# Substitutions in a nanobody designed against a Rieske domain-containing protein

The target was a Rieske domain-containing protein from a Bacteroidota bacterium.

Target sequence: MEGSGRGKKIIIGNDLPAGISFQQGLILVKDGDTTRAFEGKCTHLGCRIKKFEGNELVCSCHGSRFDISGKAVKGPAIKPLKELIINEDLLSGQLIIHRQ

Starting nanobody, numbered sequentially rather than by an antibody scheme: QVQLQESGGGSVQPGGSLTLSCAASGYTFSIYQYGWFRQAPGKENEGVAAIYGDDGETTYADSVKGRFTISRDNAKDTVYLRMNSLKPEDTAIYYCASRPSHTLVYSRIKYWGQGTQVTVSS

Co-folded model of the target and the binder:
């Protein structure tokens, strides 16, 4: 229901563990000093992606799989996950993710 | 290649005013935020004020709210810090900083100026 207030900005703490995290409907991928964010919706029919196994992101609805760069590697999904812009707030150090 | 150059520092009496400037050059990309930081003798670096590059929204440290104003002129790639009602506690080296927004892959890149001294004393 609610997500339209400041609906294009999501605030995430800058203390993410290495690898894959799932927060606030996002998929966050931390690799060393870099982080990528993806919309956590499967590009097949919009199911929420919440699972990572075998070095792949897994949509449980119909078995689509994505690699850690968001590319679809097993159907029925074909399109890559939507990658989101990440910035860091200068004063607070928190990550700011821009949802479409 | 990116350079930030501060100016406008100096000495003033308590209650005085100064305006700092930060000229930015060498960018091939958008800037997400500009900010001012300061480091007083014997203290850690602290954030003072920040302004978003897109919509101009501002944030301030509690210690300077109501006294300092950050602003920018995007046509000149310049950021300002107007400091009013200065106190001896504001004595510090002031640094301009910026954070790019040109990439989908986040990294911890920040750009820093070399600093300008502000001294508030009788």
């Amino acid at each position: 229901m609610e997500g339209s207030g400041r609906g294009k900005k999501i605030i995430i703490g800058n203390d993410l563990p290495a690898g894959i995290s799932f927060q606030q409907g996002l998929i966050l991928v931390k690799d060393g000093d870099t982080t990528r964010a993806f919309e956590g919706k499967c590009t097949h029919l919009g199911c929420r992606i919440k699972k990572f196994e075998g070095n792949e992101l897994v949509c449980s609805c119909h078995g689509s799989r994505f690699d850690i760069s968001g590319k679809a590697v097993k159907g029925p999904a074909i399109k890559p996950l939507k990658e989101l812009i990440i910035n860091e707030d200068l004063l607070s150090g928190q990550l700011i993710i821009h949802r479409q | 290649q990116v350079q930030l150059q501060e100016s406008g520092g100096g000495s003033v009496q308590p209650g005085g005013s100064l305006t700092l400037s930060c000229a930015a050059s060498g960018y091939t990309f958008s800037i997400y935020q500009y900010g001012w930081f300061r480091q007083a003798p014997g203290k850690e670096n602290e954030g003072v004020a920040a302004i978003y590059g897109d919509d101009g929204e501002t944030t301030y440290a509690d210690s300077v709210k109501g006294r300092f104003t950050i602003s920018r002129d995007n046509a000149k790639d310049t950021v300002y810090l107007r400091m009013n009602s200065l106190k001896p506690e504001d004595t510090a080296i002031y640094y301009c900083a910026s954070r790019p927004s040109h990439t989908l892959v986040y990294s911890r890149i920040k750009y820093w100026g070399q600093g300008t001294q502000v001294t508030v004393s009788s």

All structures and binding outcomes below came from prediction, and none was measured.

Mutant 1. Changing tyrosine 106 to tryptophan in CDR3 was predicted to lower affinity, so the starting nanobody remained the working design. Tyr106 had lain against target Thr35, Ile86, Glu88 and Leu95, with a hydrogen bond to Glu88 and a backbone pairing with Thr35. The mutant could not be placed reliably, perhaps because the larger indole fitted this site poorly.

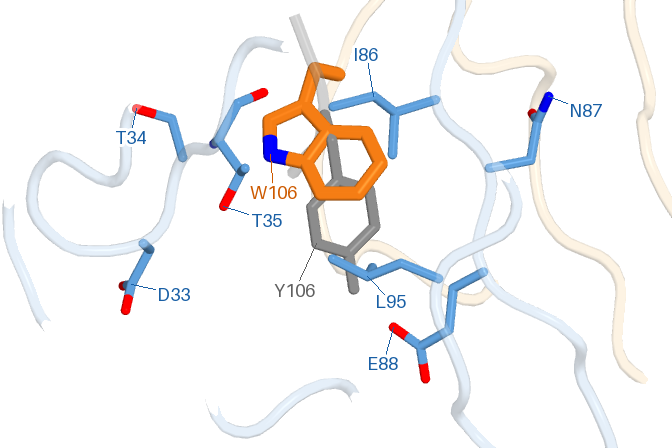
Tyrosine 106 to tryptophan, overlaid on the earlier pose near target Thr35, Ile86, Glu88 and Leu95 (old side chain gray, new orange, target blue). Each close-up shows one of several predicted models, with close polar atoms joined by dashes; the text follows the consensus of the predictions, so the two can differ.

Mutant 2. Serine 98 to phenylalanine and tyrosine 106 to serine, both in CDR3, left predicted binding about as tight and were not kept. Neither residue at 98 made a steady contact. Ser106 lost target Glu88 and Leu95, but retained the backbone pairing with Thr35 and added a hydrogen bond to that backbone. The salt bridge to Glu88 passed from binder Arg99 to Arg108. The aromatic ring thus appeared dispensable in this combination.

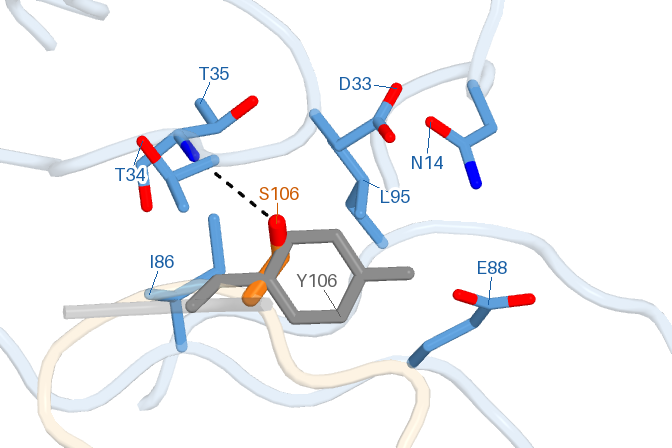
Tyrosine 106 to serine, with target Thr35, Ile86, Glu88 and Leu95.

Mutant 3. Swapping glutamate 57 to proline in CDR2 gave a weaker predicted binder, which was dropped. Glu57 had no steady contact and the mutant's pose was uncertain, so contacts did not explain the loss. Proline may have constrained the backbone unfavorably.

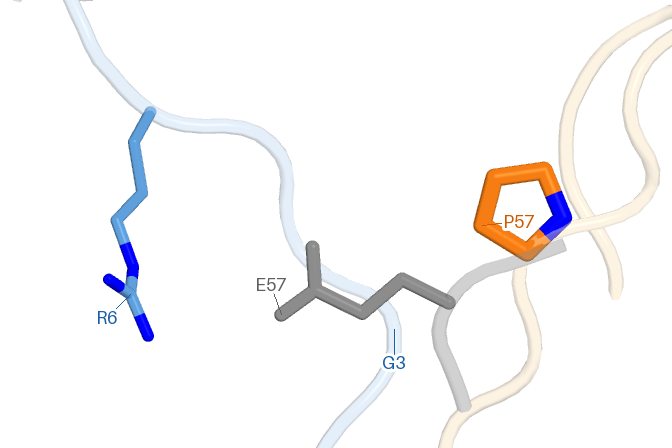
Glutamate 57 to proline, with target Gly3 and Arg6.

Mutant 4. Serine 98 to isoleucine, arginine 99 to isoleucine and lysine 110 to arginine, all in CDR3, greatly diminished predicted binding relative to the working design and were discarded. Arg99 had formed a salt bridge with target Glu88, and both it and Lys110 had rested on Leu90. Isoleucine could not supply that bridge, but without a dependable pose no single substitution could be blamed.

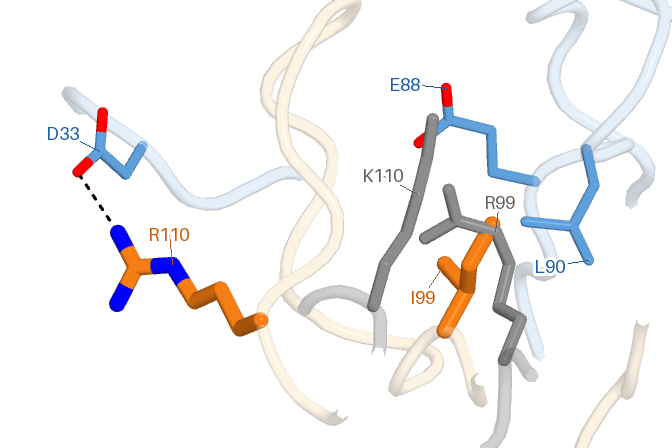
Arginine 99 to isoleucine and lysine 110 to arginine, with target Glu88 and Leu90.

Mutant 5. With threonine 59 to tyrosine in CDR2 and proline 100 to asparagine in CDR3, the nanobody was expected to lose affinity, and neither was retained. Thr59 had only grazed target Leu91, and Pro100 had grazed Asn87. The mutant had no reliable pose, and such slight contacts offered little explanation.

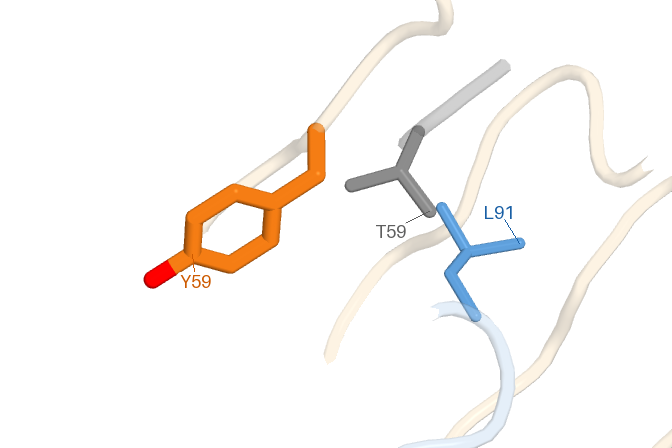
Threonine 59 to tyrosine, with target Leu91.

Mutant 6. Tyrosine 52 to tryptophan in CDR2, with proline 100 to histidine and tyrosine 106 to methionine in CDR3, loosened predicted binding and was set aside. Tyr52 had lightly touched target Lys9, Asp89 and Ile96. Methionine lacked the hydroxyl that Tyr106 offered to Glu88, although mutant 2 had managed without that bond. No trustworthy pose emerged. As in mutant 5, the loop had lost its proline, which may have helped shape it.

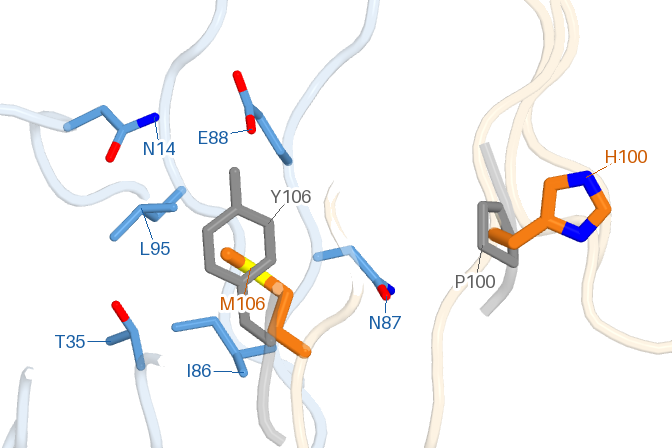
Tyrosine 106 to methionine and proline 100 to histidine, with target Thr35, Asn87 and Glu88.

Mutant 7. Exchanging tyrosine 32 to aspartate in CDR1 made a weaker binder in the prediction and was not adopted. The ring had covered target Asn87, Ile96 and His98. The new pose was unresolved, but a short carboxylate probably could not cover that surface, and it added negative charge near an acidic target strand.

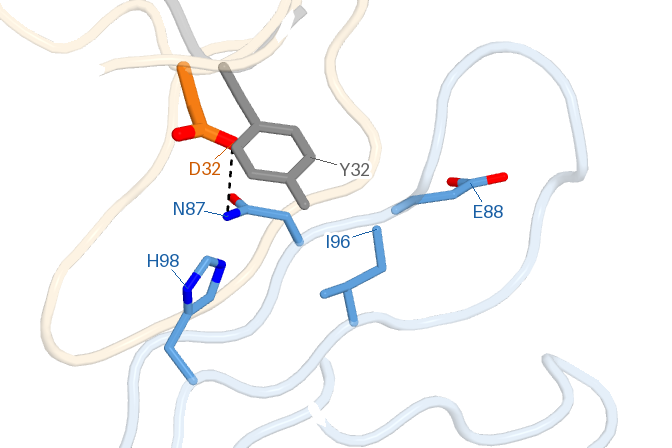
Tyrosine 32 to aspartate, with target Asn87, Glu88, Ile96 and His98.

Mutant 8. Judged against the working design, glutamine 33 to valine in CDR1 reduced predicted binding, so glutamine stayed. Gln33 had hydrogen-bonded to target Asp89 and the backbone of Leu90 while packing against both. Valine's side chain could make neither bond, a plausible cause of the loss, though the mutant was not placed with confidence.

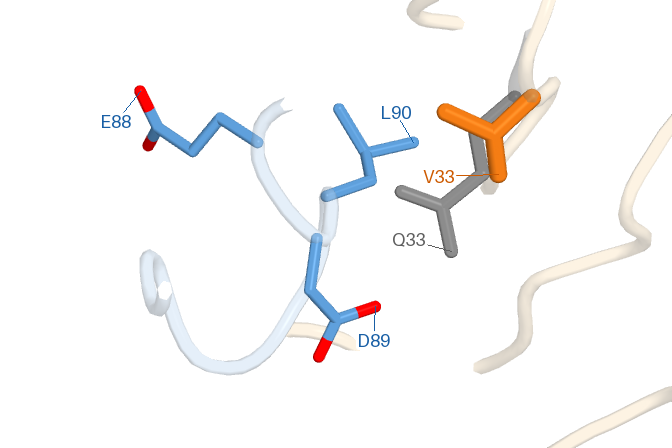
Glutamine 33 to valine, with target Glu88, Asp89 and Leu90.

Mutant 9. Threonine 59 to methionine in CDR2 was predicted to raise affinity, and this mutant became the working design. Met59 only brushed target Asp89 and Leu91. Elsewhere, binder Gln33 traded its bond to Asp89 for bonds to Asn87 and the Glu88 backbone, binder Arg99 bonded to Asn87, and binder Tyr32 left Asn87 and His98. The benefit may therefore have come indirectly, through a shift in seating.

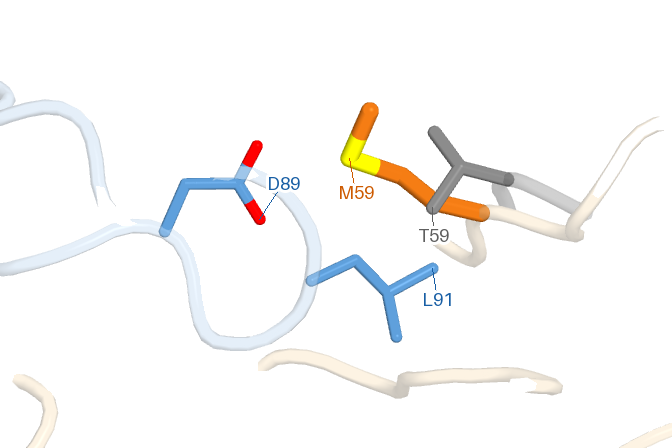
Threonine 59 to methionine, with target Asp89 and Leu91.

Mutant 10. Leucine 104 to glutamate and arginine 108 to asparagine, both in CDR3, left modelled binding much looser and were rejected. Leu104 had packed against target Glu83 and Ile85, whereas Glu104 lost Ile85 and put a like charge beside Glu83. Asn108 gave up arginine's hydrogen bonds to target Asn14, and binder Arg99 lost its bond to Asn87. Repulsion and lost bonds could both have contributed.

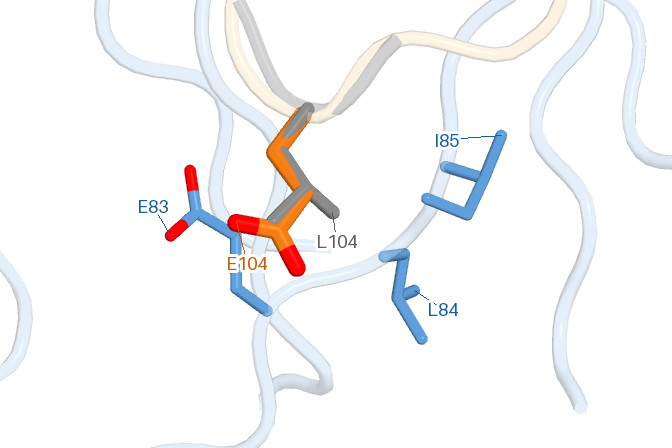
Leucine 104 to glutamate, with target Glu83, Leu84 and Ile85.

Mutant 11. Introducing alanine 50 to leucine and tyrosine 52 to serine in CDR2, with threonine 103 to valine in CDR3, gave a far weaker predicted binder that was not kept. Ala50 had sat against target Leu90 and Leu91, Tyr52 had hydrogen-bonded to Asp89, and Thr103 had paired with the backbone of Ile86. With no reliable pose, crowding at 50 and a lost bond at 52 remained only possibilities.

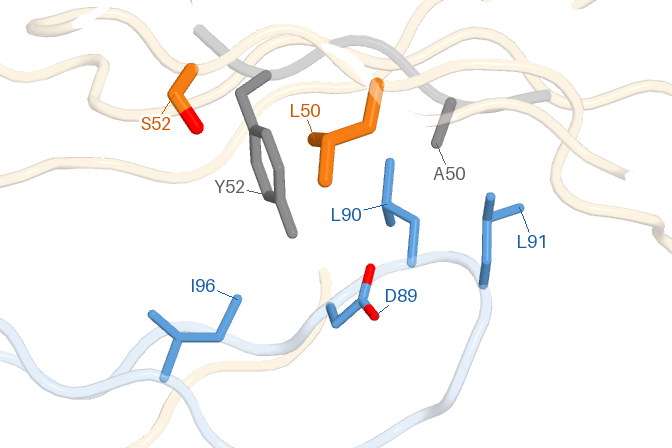
Alanine 50 to leucine and tyrosine 52 to serine, with target Asp89, Leu90 and Leu91.

Mutant 12. Relative to the working design, leucine 104 to threonine sharply diminished predicted binding and was discarded. The shorter side chain no longer packed against target Glu83 and Ile85, only skimming Glu83, Leu84 and Ile86. The contact changes seen in mutant 9 at binder Tyr32, Gln33 and Arg99 also reversed. This lone substitution suggested that position 104 needed a sizeable nonpolar surface.

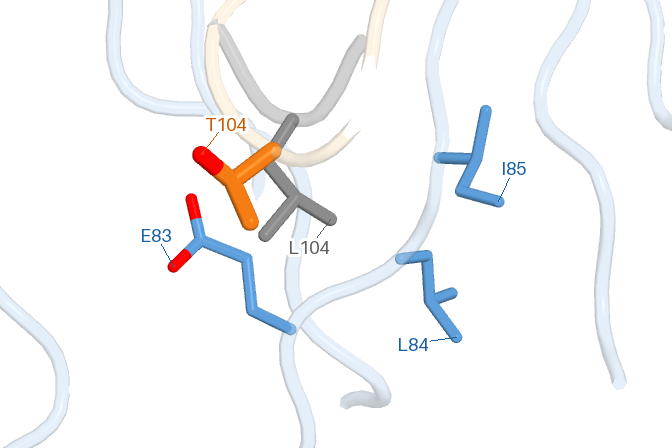
Leucine 104 to threonine, with target Glu83, Leu84 and Ile85.

Mutant 13. With tyrosine 34 to valine in CDR1, and arginine 99 to valine and leucine 104 to tyrosine in CDR3, predicted affinity rose greatly, and all three entered the working design. Tyr104 spread across target Glu83, Leu84 and Ile85. Val99 kept the contact with Leu90 but gave up the Glu88 salt bridge and the Asn87 bond, while Val34, like its predecessor, hardly touched Leu90. Binder Tyr32 gained packing on Asn87, Glu88 and Ile96, although binder Gln33 and Glu57 lost polar contacts. Broader aromatic packing may have helped, but no substitution was tested alone.

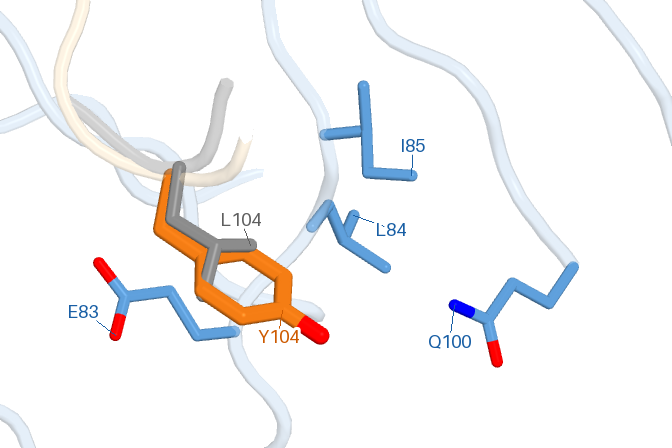
Leucine 104 to tyrosine, with target Glu83, Leu84 and Ile85.

Mutant 14. Tyrosine 32 to lysine in CDR1, with serine 101 to arginine and arginine 108 to serine in CDR3, made predicted binding much less tight and was dropped. Lys32 lost all of tyrosine's packing and its hydrogen bond to target His98, and Arg101 found no steady partner. Ser108 bonded to the backbone of target Asp33 instead of Asn14. Binder Gln33 also lost its bonds to Asp89 and Leu90, suggesting that CDR1 had lifted away.

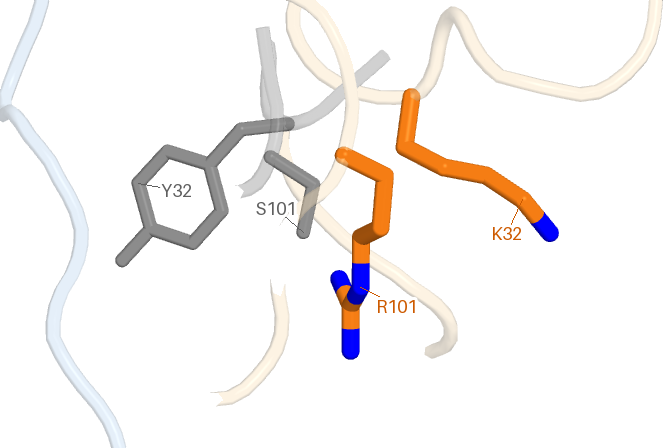
Tyrosine 32 to lysine and serine 101 to arginine, with the old binder overlaid on the new pose and no target residue near enough to draw.

Mutant 15. Swapping in tyrosine 32 to phenylalanine and serine 98 to proline produced a much weaker predicted binder, which was set aside. Phenylalanine kept the ring but lacked the hydroxyl for bonding to target His98. Ser98 had only brushed Leu90, but proline could have distorted the base of CDR3. The pose was too uncertain to distinguish these causes.

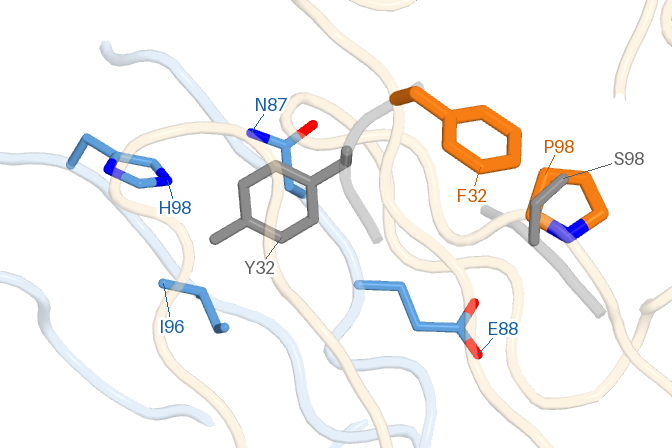
Tyrosine 32 to phenylalanine and serine 98 to proline, overlaid on the earlier pose near target Asn87, Ile96 and His98.

Mutant 16. Compared with the working design, threonine 103 to serine and lysine 110 to aspartate in CDR3 greatly reduced predicted binding and were not retained. Ser103 preserved the backbone pairing with target Ile86. Asp110 lost lysine's salt bridge to Glu88 and its packing on Leu90, making the charge reversal the likelier cause, even though binder Arg108 took up a bridge to Glu88.

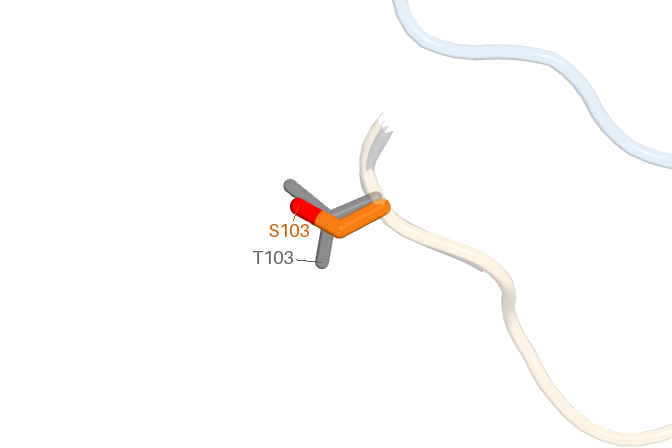
Threonine 103 to serine, with no target residue near enough to draw.

Mutant 17. Alanine 97 to aspartate and tyrosine 104 to arginine in CDR3 were predicted to cost much affinity and were rejected. Ala97 had only grazed target Leu90, while Tyr104 had covered Glu83 through Ile85. No dependable pose was found. Arginine may have replaced the ring poorly despite the nearby acid, or aspartate may have disturbed the loop's base.

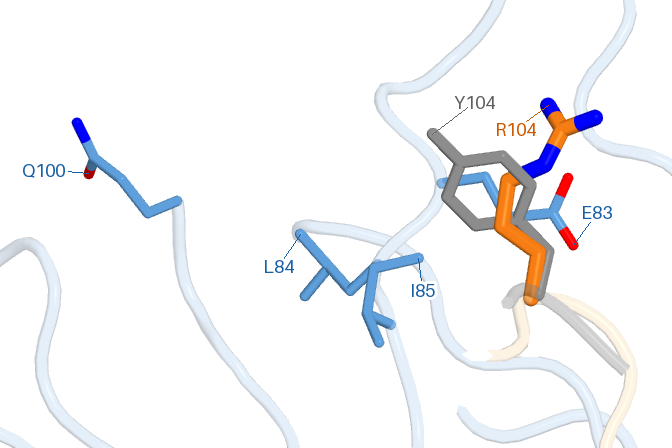
Tyrosine 104 to arginine, with target Glu83, Leu84 and Ile85.

Mutant 18. Glycine 56 to aspartate in CDR2 and serine 107 to arginine in CDR3 tightened predicted binding, and both joined the working design. Ser107 had scarcely reached target Asp33 and Thr34, whereas the longer Arg107 formed a salt bridge with Asp33 and packed against Thr34. Position 56 had no steady contact before or after, and binder Tyr32 lost Ile96. The new bridge was the likeliest source of the gain, though it was not tested separately.

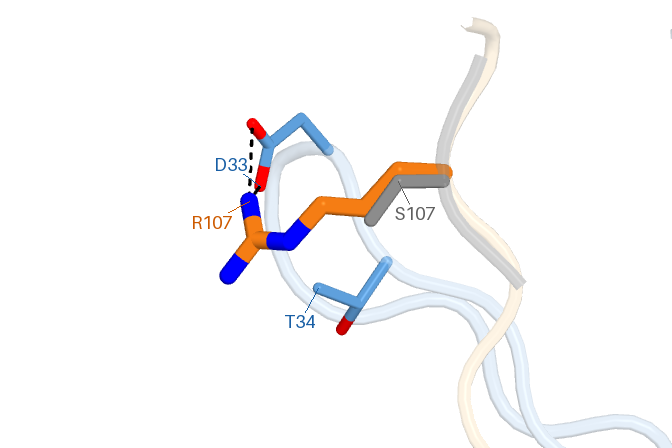
Serine 107 to arginine, with target Asp33 and Thr34.

Mutant 19. Swapping in aspartate 54 to glycine in CDR2 and arginine 108 to phenylalanine in CDR3 left a far weaker predicted binder, and neither was kept. Gly54 lost the salt bridge to target Arg6. Phe108 lay against Glu88 but gave up the hydrogen bonds to Asn14. Nonpolar contact apparently did not make up for the polar links removed.

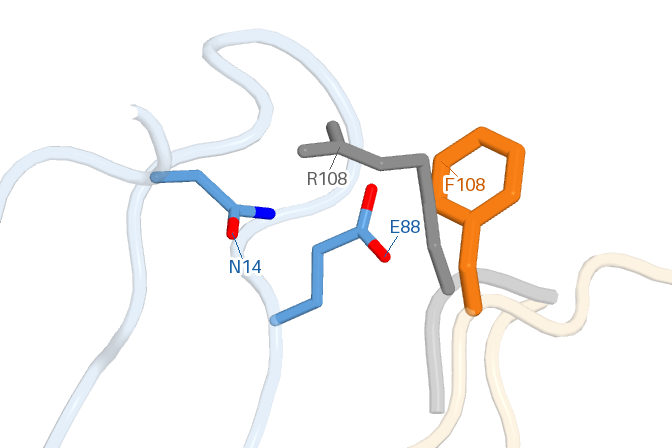
Arginine 108 to phenylalanine, with target Asn14 and Glu88.

Mutant 18 was the best design overall, with a confidently modelled interface and much stronger predicted binding than the start. It carried the substitutions Val34, Asp56, Met59, Val99, Tyr104 and Arg107.

Final sequence: QVQLQESGGGSVQPGGSLTLSCAASGYTFSIYQVGWFRQAPGKENEGVAAIYGDDDETMYADSVKGRFTISRDNAKDTVYLRMNSLKPEDTAIYYCASVPSHTYVYRRIKYWGQGTQVTVSS

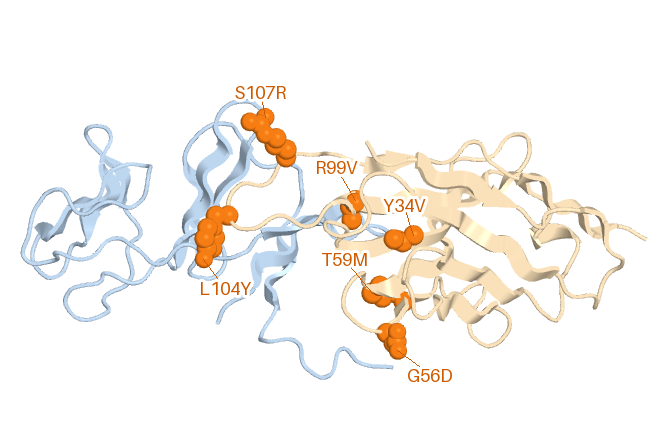
The final complex, with the target pale blue, the binder pale orange and side chains that differ from the start as orange spheres.

Against this target, the predictions favored a CDR3 that paired its backbone with target Ile86 and Thr35, through binder positions 103 and 106. They favored a large, uncharged side chain at 104, with tyrosine covering target Glu83 through Ile85. In CDR1, they favored tyrosine at 32 against target Asn87 and His98, and glutamine at 33 bonding to Asp89 and the Leu90 backbone. Nonpolar binder Phe37, Ala50 and Val99 met target Leu90 and Leu91, and methionine was preferred to threonine at nearby position 59.

The favored designs also matched the surrounding polar groups. Binder Arg107 and Lys110 faced target Asp33 and Glu88, binder Arg108 bonded to Asn14, and binder Asp54, Asp55 and Glu57 faced Arg6 and Lys9.

Single substitutions argued against aspartate at 32, valine at 33, proline at 57, threonine at 104 and tryptophan at 106. Less certainly, because they came in combinations, the predictions disfavored charge at 104, an acid at 110, and removal of Asp54, Pro100 or Arg108.